Mutating a minibinder against a SnoaL-like domain-containing protein

The target, a SnoaL-like domain-containing protein from Actinomycetes: MTPSEIFDSMRARWLANLPTCEADSLADDVVIETPFAAPGRPTRTEGKQRVLEYTQAGRAVFPVRFDDCRNVVVHETADPEVIVVEYELVGTHTATGVTASAPFIGVLRTRDGKLAHWREYQHTLAIAQAVGQA

The starting binder, a three-helix protein of 72 residues: MSEEERKEQERLRREMYRVIAEMEEYLAKGVGYSEEVIAGARKALELLKKMTPEDFEEFAKILIIMAMNNII

Predicted structure:
Amino acid sequence: MTPSEIFDSMRARWLANLPTCEADSLADDVVIETPFAAPGRPTRTEGKQRVLEYTQAGRAVFPVRFDDCRNVVVHETADPEVIVVEYELVGTHTATGVTASAPFIGVLRTRDGKLAHWREYQHTLAIAQAVGQA
Amino acid sequence: MSEEERKEQERLRREMYRVIAEMEEYLAKGVGYSEEVIAGARKALELLKKMTPEDFEEFAKILIIMAMNNII
Repeated sequence: MTPSEIFDSMRARWLANLPTCEADSLADDVVIETPFAAPGRPTRTEGKQRVLEYTQAGRAVFPVRFDDCRNVVVHETADPEVIVVEYELVGTHTATGVTASAPFIGVLRTRDGKLAHWREYQHTLAIAQAVGQA
Repeated sequence: MSEEERKEQERLRREMYRVIAEMEEYLAKGVGYSEEVIAGARKALELLKKMTPEDFEEFAKILIIMAMNNII
């Protein structure tokens, strides 16, 4: 799979309310990074098994449905195995029907057609302000 | 606060208790969520007691953003 095809698979899984990753798409030594992760969350997760477990845990806990992943812009780089993706997730809190959206940037690297590295820059300012840490 | 607003607050509190309980379950399995993250979620639950009706919508929006940031 190309980097863009791997992102399209991640996007399709989000919109199907599935965990972000499936085993067949991951390199054995895959790395996920979240440099802006909230305090107490890991900023780096290494290895296929841990990545599968963490992405499953994240989907299982929150009563939120993702309705759209829109405004997708793929920036190809000089390395054909690396892209930068801009996108916006749209979600609904299922109990109240309230909706919200947030913008993201991800840097995606493949190796041998599998995800080797995903670095996601997340929107954490609103969370920090809500809990009194900003 | 009206009775409808009070019922909504109670519903959100029950939901947050369920979220925290599931986080604790994943922590016990060693596959997510630190004690620090769970303590932060409990603090947010206590703040929910003091929210105005306008704050309920903001609370839900923050929960949505948290969900987006935890699919990784």

The binder's third helix and tail lie against target strands bearing Val64, Phe66, Leu89 and Phe104, while its first helix meets the Val61–Pro63 loop. All structures and binding effects here are computed, and none of these binders has been made or tested. The starting binder is the first lead, and mutations carry forward only when a design takes over as the current lead.

1. Val31Pro changes a residue in the loop after helix 1 that touches target Glu53. The binder is predicted to be looser than the current lead. It has no reliably modelled pose, so contacts cannot explain the loss.

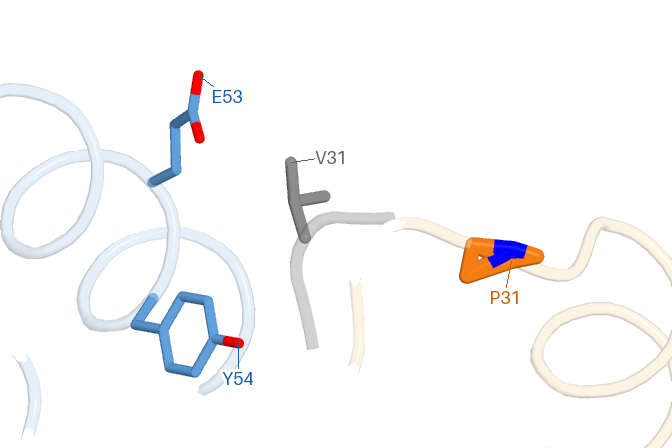
Val31Pro laid onto the earlier pose near target Glu53 and Tyr54, with the old side chain gray, the new one orange and target residues blue. Each close-up shows one of several predicted models, with close polar atoms joined by dashes; the discussion ignores those that don't recur across predictions.

2. Val31Tyr + Ala67Leu alters the same Glu53 contact and a helix 3 alanine resting on target Phe62 and Val64. Following these mutations, the target is expected to be bound far worse. No dependable pose emerges. Leucine may crowd a snug site, but the tyrosine could also be responsible.

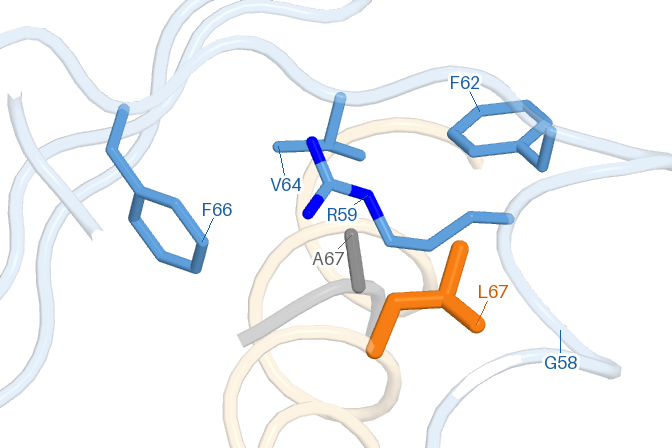
Ala67Leu among target Gly58, Arg59, Phe62, Val64 and Phe66.

3. Met23Ile + Glu36Asp changes a helix 1 contact with target Val61 and Phe62 and a helix 2 contact with target Pro39 and Gly40. The predicted outcome is a loss of binding. The pose is uncertain, though both new residues generally favor helices less, which might contribute.

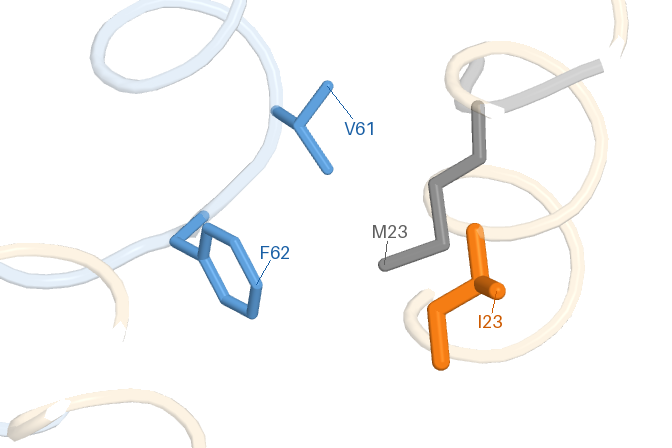
Met23Ile laid onto the earlier pose beside target Val61 and Phe62.

4. Ser34Ala removes a helix 2 hydroxyl that hydrogen-bonds to the backbone of target Gly40. The binder is predicted to be far tighter and becomes the current lead. Ala34 only grazes target Val61, but the binder shifts: its Tyr17 gains target Ala130, Gln133 and Ala134, while its Glu15 leaves target Pro63 and His93. Losing the hydrogen bond may free the binder to settle into a better position.

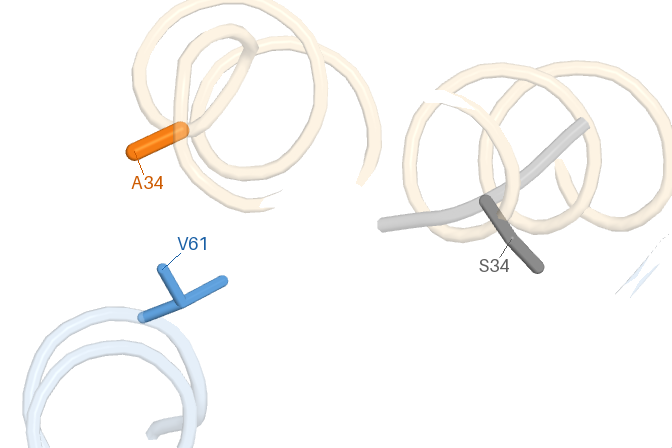
Ser34Ala near target Val61, with the old binder laid onto the new pose.

5. Tyr17Lys + Ile62Val replaces that helix 1 tyrosine and a helix 3 residue brushing target Ala126 and Ile127. Following this pair, computed binding is far worse. Val62 touches target Ile127 and Ala130, but Lys17 finds no lasting partner, the pose shifts, and binder Glu24 loses its salt bridge to target Arg41. The ring may have anchored helix 1, although its effect is not isolated.

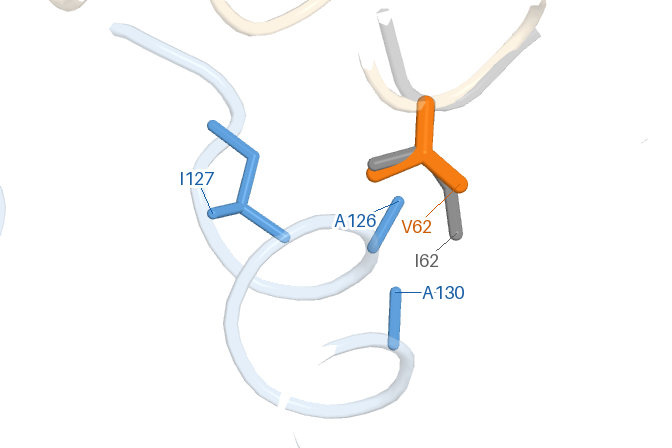
Ile62Val beside target Ala126, Ile127 and Ala130.

6. Ala28Glu + Leu48Asp puts acids at a helix 1 contact with target Arg41 and a faint helix 2 contact with target Thr96. The predicted outcome is weaker binding. Glu28 touches target Gly40 and Arg41 without forming a salt bridge, Asp48 has no stable contact, and binder Leu27 loses Arg41. The charges may cost more than they return.

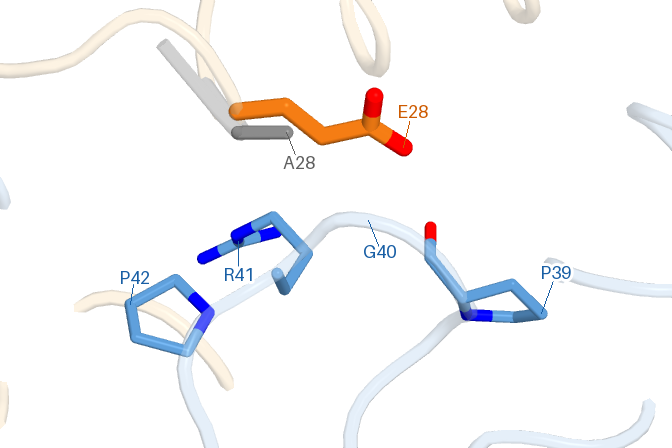
Ala28Glu beside target Pro39, Gly40, Arg41 and Pro42.

7. Val31Pro returns, with the valine now resting on target Ala57. The binder is predicted to be tighter and becomes the current lead. Pro31 meets target Glu53 and Tyr54, and binder Ile64 and Ile65 gain target Thr92 and Ile127, respectively. The contrast with design 1 suggests that proline's effect depends on the pose that follows Ser34Ala.

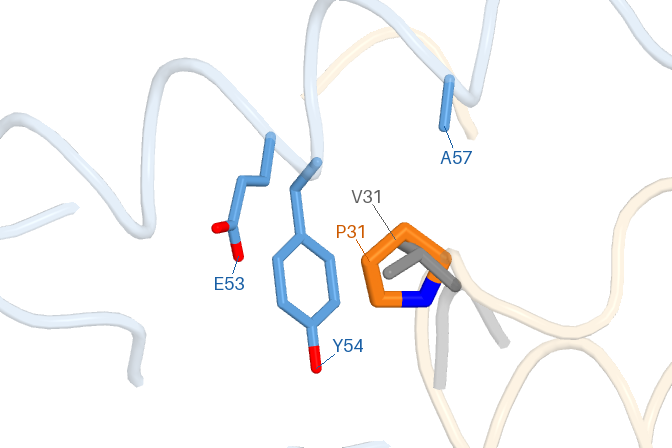
Val31Pro beside target Glu53, Tyr54 and Ala57.

8. Ala60Arg enlarges a helix 3 residue lying against target Val98. Following this mutation, the target is expected to be bound far worse. Arg60 keeps that contact and hydrogen-bonds to the backbone of target Thr99, but binder Pro31 loses target Glu53 and Tyr54, and binder Leu45 loses target Ala95. The bulky side chain probably disturbs more packing than one hydrogen bond repays.

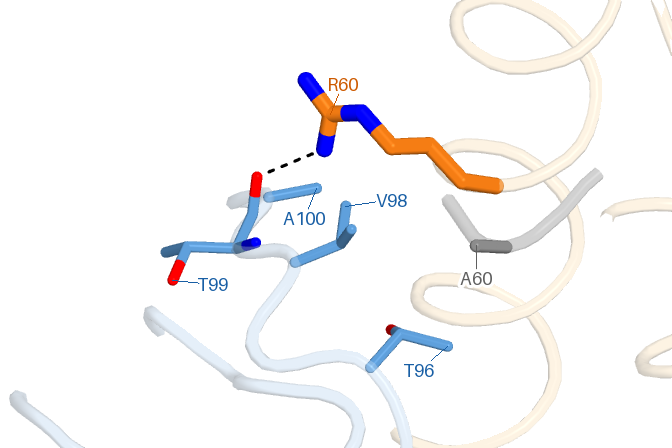
Ala60Arg beside target Thr96, Val98, Thr99 and Ala100.

9. Leu45His changes the helix 2 contact with target Ala95. The predicted outcome is no real change in binding, so the lead stands. Histidine touches the same alanine, suggesting that this contact does not require leucine.

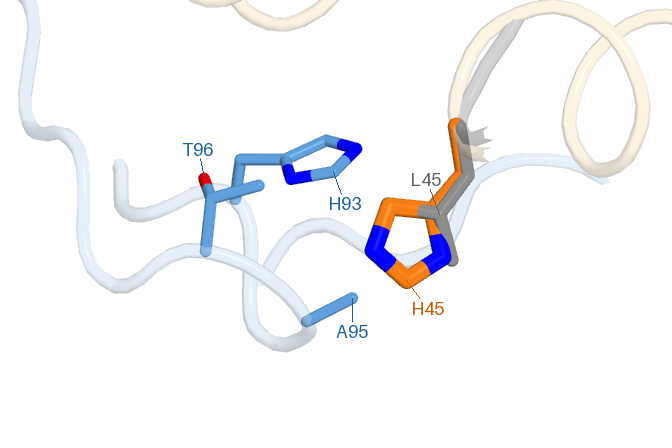
Leu45His near target His93, Ala95 and Thr96.

10. Pro31Val + Glu36Asp removes the proline against target Glu53 and Tyr54 and shortens a glutamate that now has no lasting contact. The binder is predicted to be looser. Val31 touches target Tyr54 and Ala57, Asp36 stays unengaged, and binder Met68 and Ile71 lose target Ser101 and Trp14, respectively. Either mutation could be responsible.

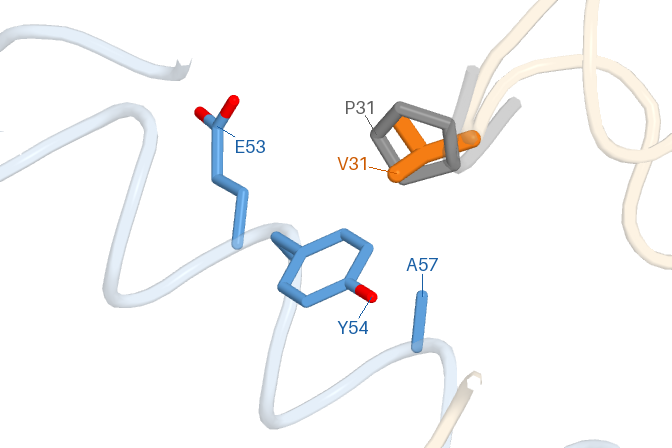
Pro31Val beside target Glu53, Tyr54 and Ala57.

11. Ile64Val + Ile72Val trims a helix 3 residue nestled against target Val64, Gly91–His93 and Val98–Ala100, and a tail residue whose partners include target Thr20, Ile32, Thr34 and Trp118. Following both, the target is expected to be bound about as well as by the current lead, which stays. Binder Val64 gives up target Val98 and Thr99, and binder Val72 gives up target Thr34 and Trp118. The remaining hydrophobic packing apparently suffices.

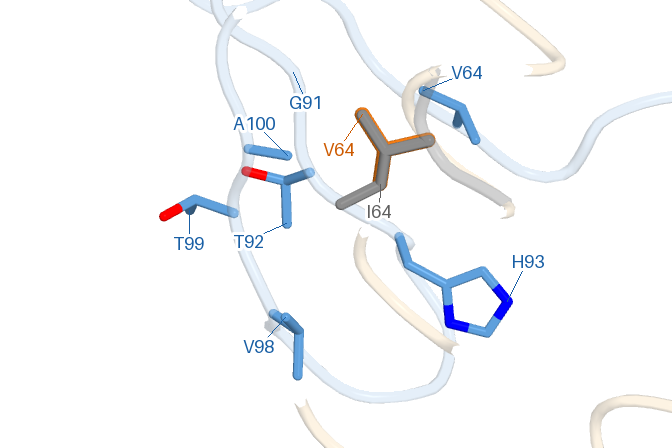
Binder mutation Ile64Val among target Val64, Gly91–His93 and Val98–Ala100.

12. Val37Ala + Leu63Gln changes a helix 2 contact with target Val61 and a helix 3 residue skimming target Phe62, Val64 and His93. The computed outcome is essentially unchanged binding, and neither mutation is kept. Ala37 still reaches Val61 and Gln63 lies against Phe62, which may explain the tolerance.

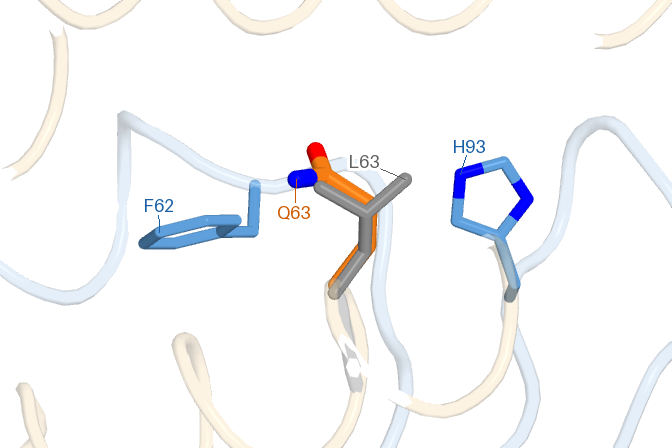
Leu63Gln beside target Phe62 and His93.

13. Ala41Asn + Phe56Val replaces a helix 2 alanine lightly touching target Val61 and Pro63 and a helix 3 ring on target Thr96 and Val98. The binder is predicted to be tighter and becomes the current lead. Asn41 hydrogen-bonds to the backbone of target Val61 and lies against Phe62 and Pro63, while Val56 retains only Thr96. Binder Ala60 and Leu63 also gain target His93. The amide plausibly secures the target loop, but the credit cannot be divided between the mutations.

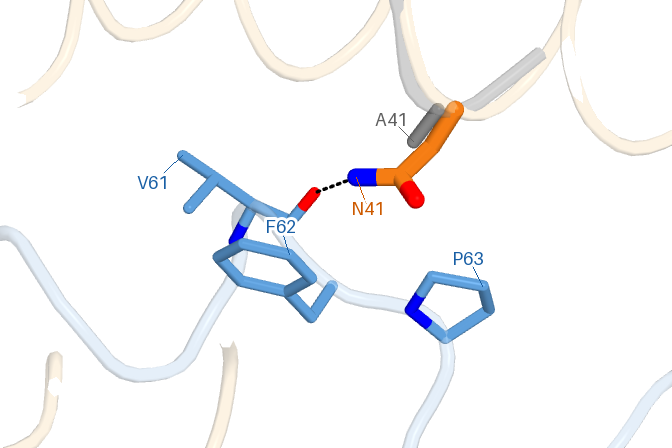
Ala41Asn beside target Val61, Phe62 and Pro63.

14. Pro31Leu replaces the loop residue against target Glu53 and Tyr54. Following it, predicted binding is about the same, and proline stays. Leucine keeps both contacts, so the rigid ring seems dispensable here.

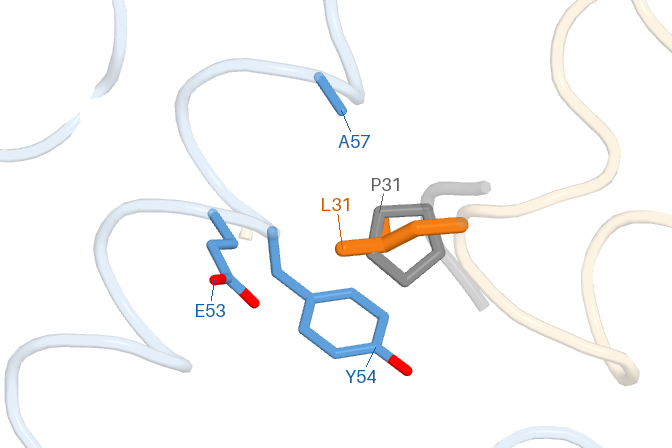
Pro31Leu beside target Glu53, Tyr54 and Ala57.

15. Tyr17Glu + Ala34Glu replaces the ring on target Ala130, Gln133 and Ala134 and the alanine grazing target Val61. The predicted outcome is a large loss of binding. Neither glutamate holds a contact, the pose shifts, and the salt bridge from binder Glu24 to target Arg41 breaks. Charge probably suits these largely nonpolar patches poorly, echoing design 5.

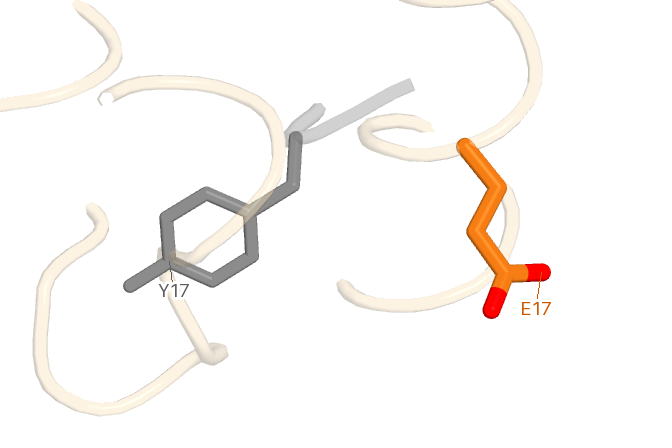
Tyr17Glu, with the old binder laid onto the new pose and no target residue near enough to draw.

16. Leu45Arg puts a charge at the contact with target Ala95. The binder is predicted to be on par with the current lead, which is retained. Arginine preserves the contact, perhaps through its aliphatic stem while its charged tip stays in water.

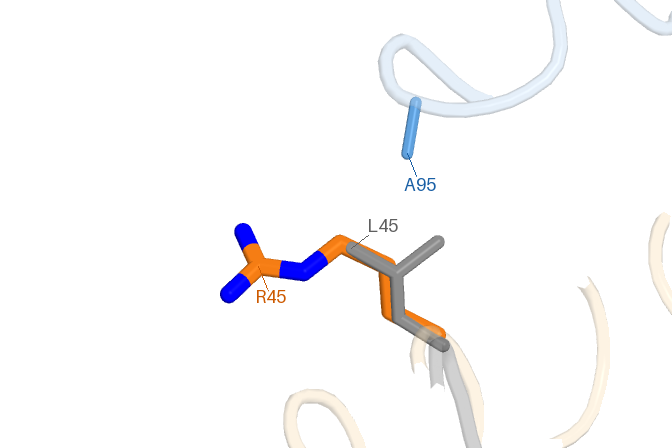
Leu45Arg beside target Ala95.

17. Pro31Val + Glu54Lys changes the contact with target Glu53 and Tyr54 and a helix 3 residue with no regular partner. Following these mutations, the target is expected to be bound about equally well, and neither is kept. Val31 touches target Glu53, Tyr54 and Ala57, while Lys54 remains free. Proline's earlier advantage may depend on the surrounding sequence, unless the lysine offsets its loss.

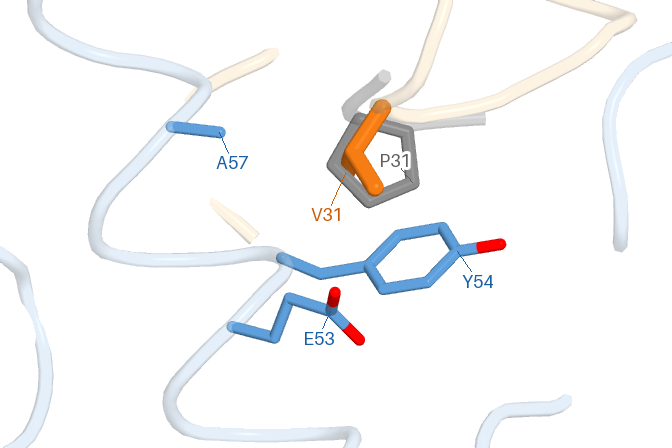
Pro31Val near target Glu53, Tyr54 and Ala57.

18. Tyr17His + Ala34Trp swaps the ring on target Ala130, Gln133 and Ala134 and enlarges the alanine near target Val61. The predicted outcome is no real change, and the lead stands. His17 keeps tyrosine's partners and hydrogen-bonds to Gln133 and the Ala130 backbone, while Trp34 spreads over target Tyr54, Ala57, Gly58 and Val61. Losses elsewhere, including the hydrogen bond from binder Asn70 to target Gly58, may cancel these gains.

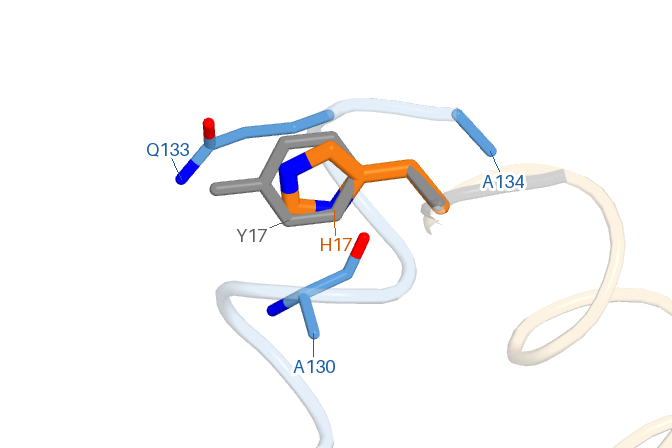
Tyr17His beside target Ala130, Gln133 and Ala134.

The best design overall is design 13, which carries Val31Pro + Ser34Ala + Ala41Asn + Phe56Val. Its interface is modelled with confidence, and it is predicted to bind far better than the starting binder.

Its sequence: MSEEERKEQERLRREMYRVIAEMEEYLAKGPGYAEEVIAGNRKALELLKKMTPEDVEEFAKILIIMAMNNII

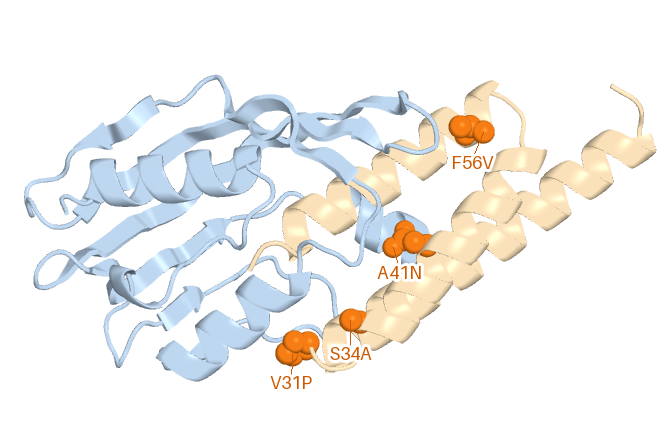
The final complex, with the target pale blue, the binder pale orange and side chains that differ from the start as orange spheres.

The predictions favor a binder whose third helix and tail present hydrophobic side chains at 64, 67, 68, 71 and 72, with Asn69 and Asn70 supplying hydrogen bonds. Valine is tolerated at 64 and 72, while the case for 68–71 rests on contacts alone. Alanine is the safer choice at 60, and possibly at 67.

Around that core, they favor a ring at binder position 17 against target Ala130–Ala134, a pose that pairs binder Glu24 with target Arg41, and binder Asn41 on the target's Val61 loop, together with binder Val56. Position 34 does far better with alanine than serine, and accepts tryptophan alongside His17, so nonpolar character may matter more than size. Position 31 accepts proline, leucine or, alongside Lys54, valine in the final background, and position 45 is permissive. The predictions argue against arginine at 60 and, from paired mutations only, against charges at 17 and 34, acids at 28 and 48, and aspartate at 36.